Biochemist: The target is tryptophanase from Mycobacteriaceae: MKATDRPRESTLAWDLIDHVREHLTDGERNTAFIALGVEDYPPVFRCVLEVVVRERISLPEEMVGQLRGWLEDYDRHRDFGTILARALGEPSS

The starting minibinder is: SRREAKEALEELKRKVKKLEDHYKKKGGPLYEAVKPYLKLMNEKIDKAQELFDSGADPEEVLSFVNQAIGIFNDNTFEILKEDRRRNRQ

Structure prediction before any mutation:
Amino acid sequence: MKATDRPRESTLAWDLIDHVREHLTDGERNTAFIALGVEDYPPVFRCVLEVVVRERISLPEEMVGQLRGWLEDYDRHRDFGTILARALGEPSS
Amino acid sequence: SRREAKEALEELKRKVKKLEDHYKKKGGPLYEAVKPYLKLMNEKIDKAQELFDSGADPEEVLSFVNQAIGIFNDNTFEILKEDRRRNRQ
């Protein structure tokens, strides 16, 4: 991860957590909130996407675009591509 | 179950230690603000560990684990959120 991407990454992570906050179990909140607190953002994104799939939450188009951009910058597509596609209702590709 | 309680306790210990090390390294007013809550969390963790070691009902152990989680979710996280709000420029 490039150092210059952290402010954008931080904003996205906090916004995503705010979006799904009411759907998080206590354990999910603890996991995601501690990861946010120590500025370890990939676990936050993974947690949010899993909740979105489970609860069938609709993500705003802006957040979707930011997540796709994050994946391209971070080169983590293999780890997140499948879960992101499921969260958006898309076929794998 | 006793295995599930142990796993939850050990995972919480790892998370809290990671959190402590991170904010202790940063220091400053933010660390001073979260420090009392980190102490309270560790007290609940220590109680959960004592109960686990004594063979207490796993649900009682988890009760203290959940209390520590609650302290973080209700207090520590809000401090971090407020700090982020103040430092967004």

All structures and changes in binding here are computed predictions, not measurements.

What happens with F72H, on the binder's third helix?

Structural biologist: F72 rests against the target's F33 and I34. The mutant is predicted to bind about as well, so the starting design remains our reference. Histidine keeps these contacts, suggesting that a smaller, more polar ring can serve here.

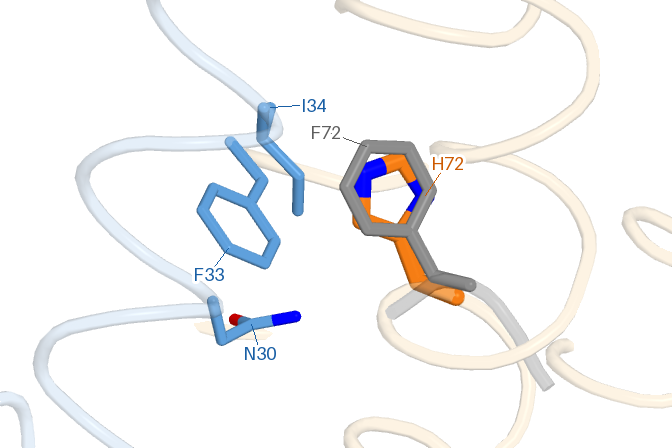
F72H beside target N30, F33 and I34, with the old side chain gray, the new one orange and target residues blue. These views use one predicted model apiece and draw its polar contacts as dashes; a bond that most other predictions lack is treated as absent in the text.

Biochemist: And H22W, on the first helix?

Structural biologist: H22 lies against the target's V38 and E39. Tryptophan is predicted to weaken binding, so histidine stays. The mutant cannot be placed reliably on the target, which leaves crowding by the larger ring only a guess.

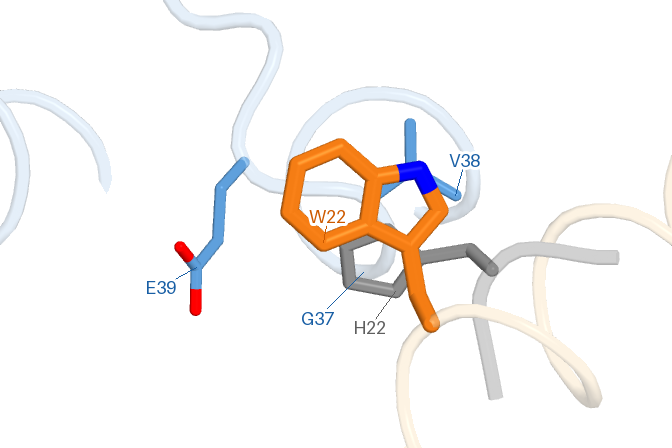
H22W beside target G37, V38 and E39.

Biochemist: What about R84H, late in the third helix?

Structural biologist: R84 touches the target's W14. This mutant is predicted to bind better and becomes the reference. Histidine also touches W14, so the contacts alone don't explain the gain; perhaps a shorter side chain gives up less freedom when it settles there.

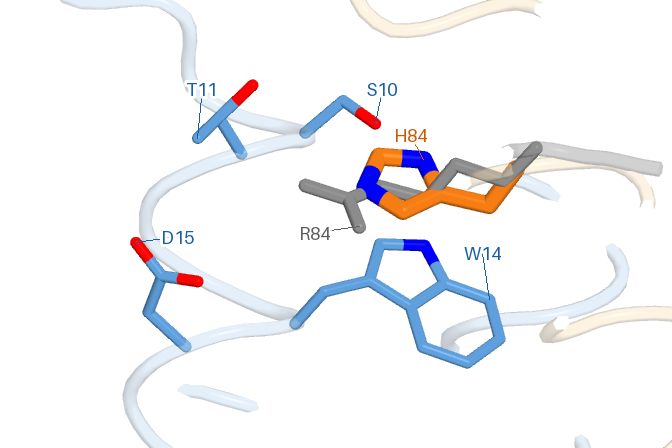
R84H with target S10, T11, W14 and D15.

Biochemist: How does I69W fare, earlier in that helix?

Structural biologist: I69 meets the target's N30. The mutation is predicted to strengthen binding and is carried forward. Tryptophan spans target N30 and I34, and binder L19 gains contact with target G37. The added buried surface probably outweighs the loss of binder K15's hydrogen bonds to target N30 and T31.

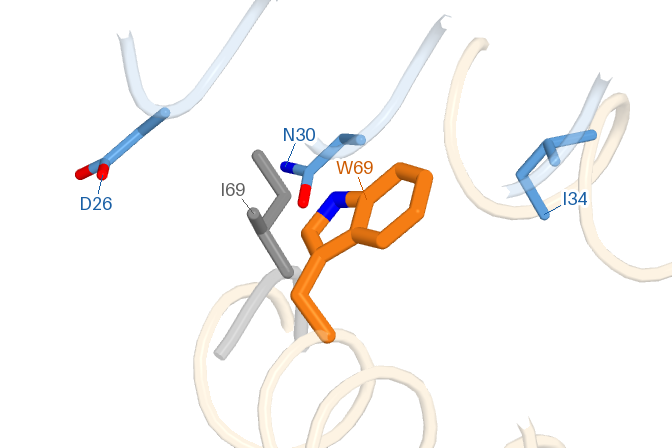
I69W near target D26, N30 and I34.

Biochemist: And E78I, also in the third helix?

Structural biologist: E78 forms a salt bridge with the target's R21. Predicted binding is essentially unchanged, and the reference keeps glutamate. Isoleucine makes no lasting contact, while binder H84 picks up target S10. The bridge may be worth little, as is common for charge pairs exposed to water.

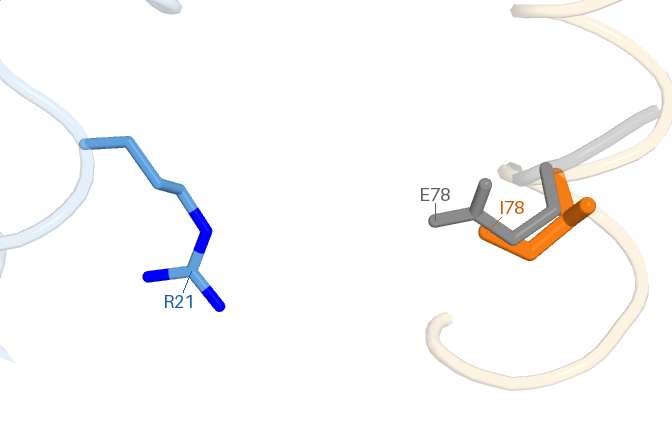
E78I with target R21.

Biochemist: What does N73I do, on the same helix?

Structural biologist: In the reference, N73 touches the target's R29 and hydrogen-bonds to its N30. The mutant is predicted to bind better, so it takes over as reference. Isoleucine gives up the hydrogen bond and lies against target R29 and F33. Covering that aromatic ring probably pays more than a polar interaction that water can replace.

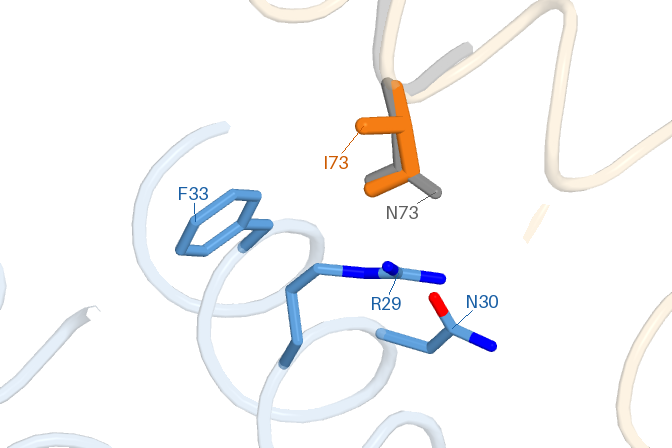
N73I beside target R29, N30 and F33.

Biochemist: Back at binder position 84, what about H84N?

Structural biologist: H84 sits against the target's W14. There is no real change in predicted binding, so histidine remains. Asparagine still meets W14, and binder R88 gains contact with target T11. Since both outperform arginine, compact size or lack of charge may matter more than a ring.

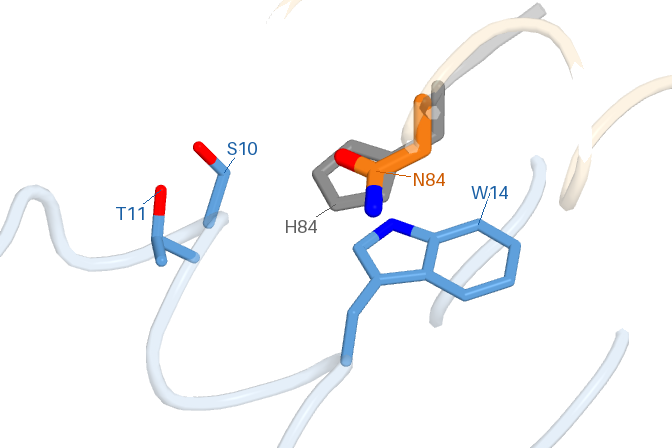
H84N with target S10, T11 and W14.

Biochemist: And L19W, in the first helix?

Structural biologist: L19 nestles among the target's I34, G37 and V38. With tryptophan the design is predicted to bind far worse, and leucine is retained. No dependable bound arrangement emerges, but a plausible inference is that this space cannot hold so bulky a ring.

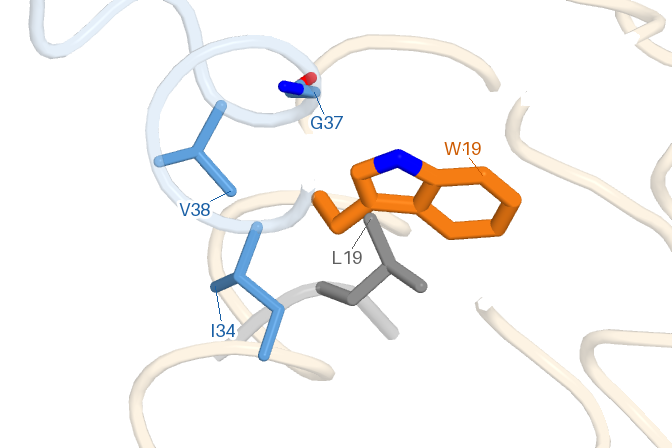
L19W near target I34, G37 and V38.

Biochemist: What comes of F72D?

Structural biologist: F72 covers the target's F33 and I34. Aspartate is predicted to weaken binding sharply and is not adopted. It has no stable contact with the target. Other contacts shift too: binder D74 pairs with target R29, while binder K18 loses its salt bridge to target D40. A short, charged group probably cannot cover this hydrophobic patch as a ring does.

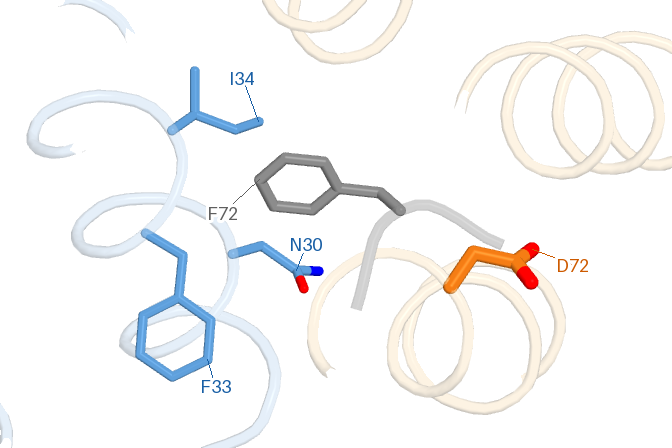
F72D beside target N30, F33 and I34.

Biochemist: How about H22R?

Structural biologist: H22 contacts the target's V38 and E39. This mutant is predicted to bind much worse, leaving the reference as it is. Its position on the target is too uncertain to read contacts from. Arginine might seem a natural partner for E39, but, taken with tryptophan, the result suggests that fit matters more than opposite charge.

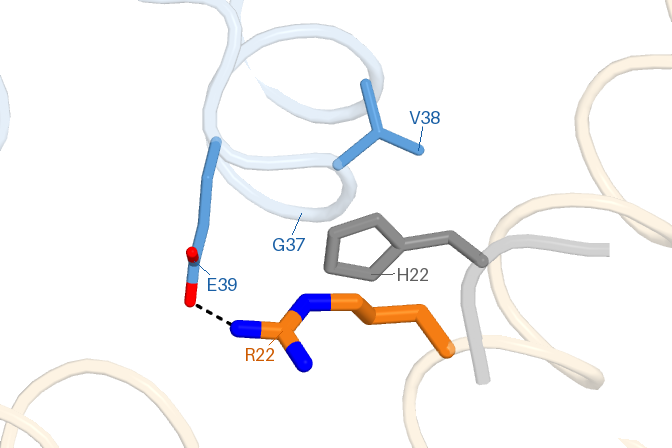
H22R with target G37, V38 and E39.

Biochemist: And F72Y?

Structural biologist: Again, phenylalanine lies on the target's F33 and I34. Tyrosine is predicted to bind similarly and is not carried forward. It preserves those contacts and adds a hydrogen bond to the backbone of F33. That bond may only repay the cost of stripping water from the hydroxyl.

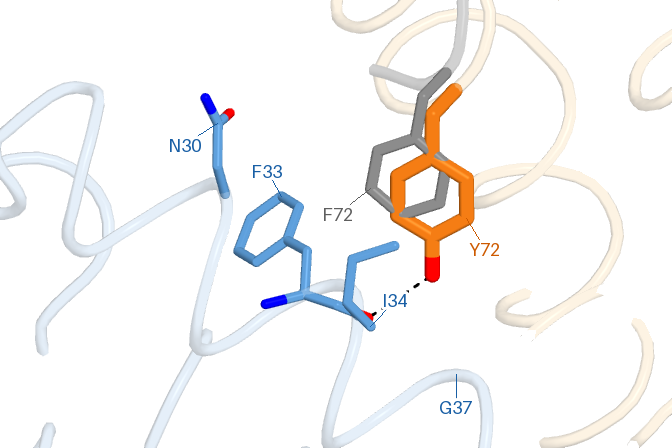
F72Y near target N30, F33, I34 and G37.

Biochemist: What about the same swap further along the third helix, F77Y?

Structural biologist: F77 sits among the target's W14, F33 and L36. Predicted binding holds level, so phenylalanine stays. Tyrosine has the same partners, and binder H84 adds contacts with target S10 and T11. The shared aromatic ring seems to do the work.

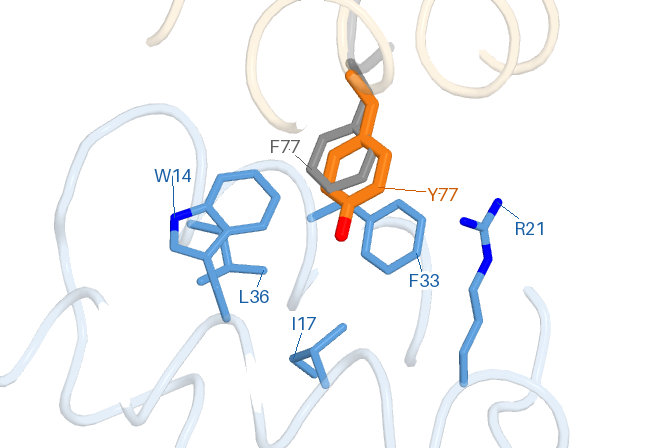
F77Y with target W14, I17, R21, F33 and L36.

Biochemist: On the first helix, what does Y23Q do?

Structural biologist: Y23 leans on the target's G37 and hydrogen-bonds to its backbone. Glutamine is predicted to strengthen binding and joins the reference. It keeps the hydrogen bond without the ring's packing, and binder H22 gains a hydrogen bond to target E39. The slimmer side chain may let its neighbor settle more favorably.

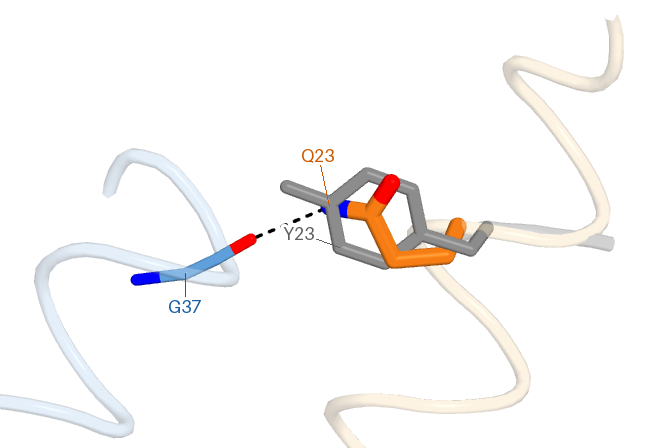
Y23Q beside target G37.

Biochemist: And next door, H22I?

Structural biologist: H22 now has that hydrogen bond as well as touching target V38 and E39. The mutation is predicted to weaken binding greatly, so histidine is kept. Isoleucine reaches the same residues but cannot make the bond, and binder L19 loses contact with target I34 and V38. Given the tryptophan and arginine results, this site appears to need histidine's combination of modest size and polarity.

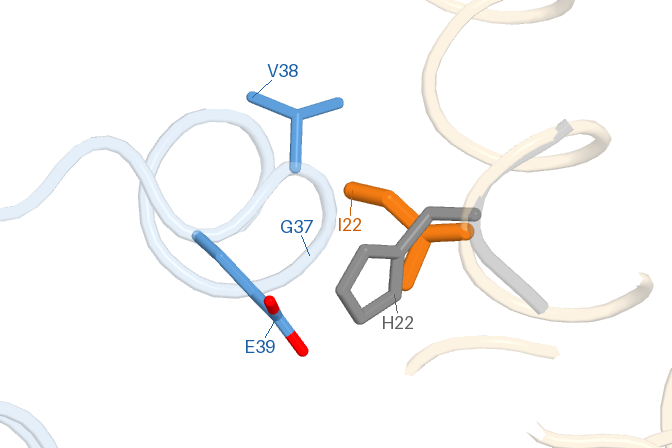
H22I with target G37, V38 and E39, the old binder overlaid on the new pose.

Biochemist: How does L80I do, in the third helix?

Structural biologist: L80 only grazes the target's W14 and G37. The mutant is predicted to bind no better or worse, and the reference stands. Isoleucine makes fuller contact with these residues, apparently without burying enough extra surface to matter.

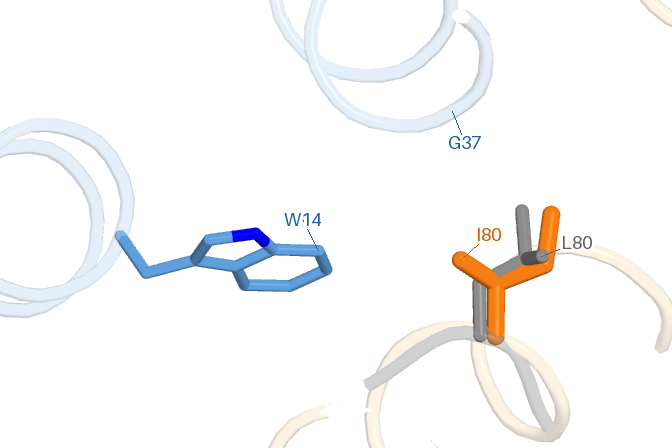
L80I near target W14 and G37.

Biochemist: And F77D?

Structural biologist: F77 occupies the patch formed by target W14, F33 and L36. The aspartate mutant is predicted to bind far worse and is set aside. It forms salt bridges with target R21 and R29 and still touches F33, but loses W14 and L36. The charge pairs probably cannot make up for a buried aromatic ring.

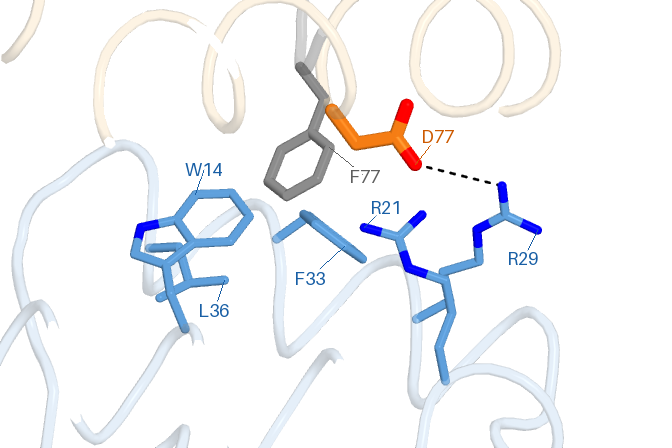
F77D with target W14, R21, R29, F33 and L36.

Biochemist: Which design comes out best overall?

Structural biologist: The one carrying R84H, I69W, N73I and Y23Q, which is predicted to bind far better than the start, with a confidently modelled interface: SRREAKEALEELKRKVKKLEDHQKKKGGPLYEAVKPYLKLMNEKIDKAQELFDSGADPEEVLSFVNQAWGIFIDNTFEILKEDHRRNRQ

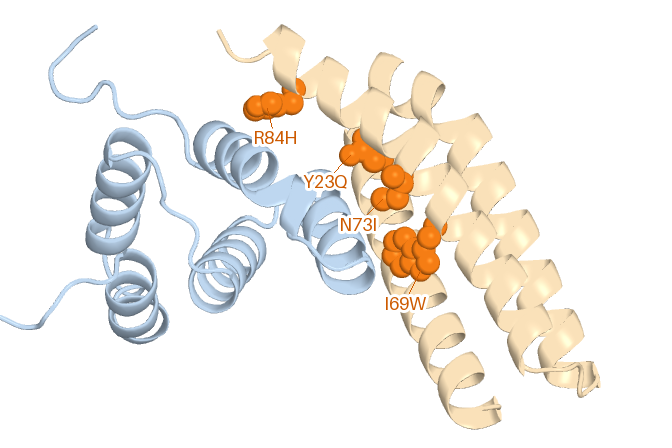
The final complex, with the target pale blue, the binder pale orange and side chains that differ from the start as orange spheres.

Biochemist: So what does this target want from a binder?

Structural biologist: The predictions favor hydrophobic cover for target W14, F33, I34 and L36. On the binder's third helix, that means a broad ring at 69, a nonpolar side chain at 73, and aromatic rings at 72 and 77, with compact histidine or asparagine at 84. Positions 78 and 80 accept isoleucine without benefit.

On the first helix, facing target G37 to E39, they favor a close fit: leucine at 19, histidine at 22, and glutamine at 23 to hydrogen-bond with the target's backbone. They disfavor tryptophan's bulk at 19, large or purely nonpolar replacements at 22, and aspartate at 72 or 77, even when new salt bridges come with it.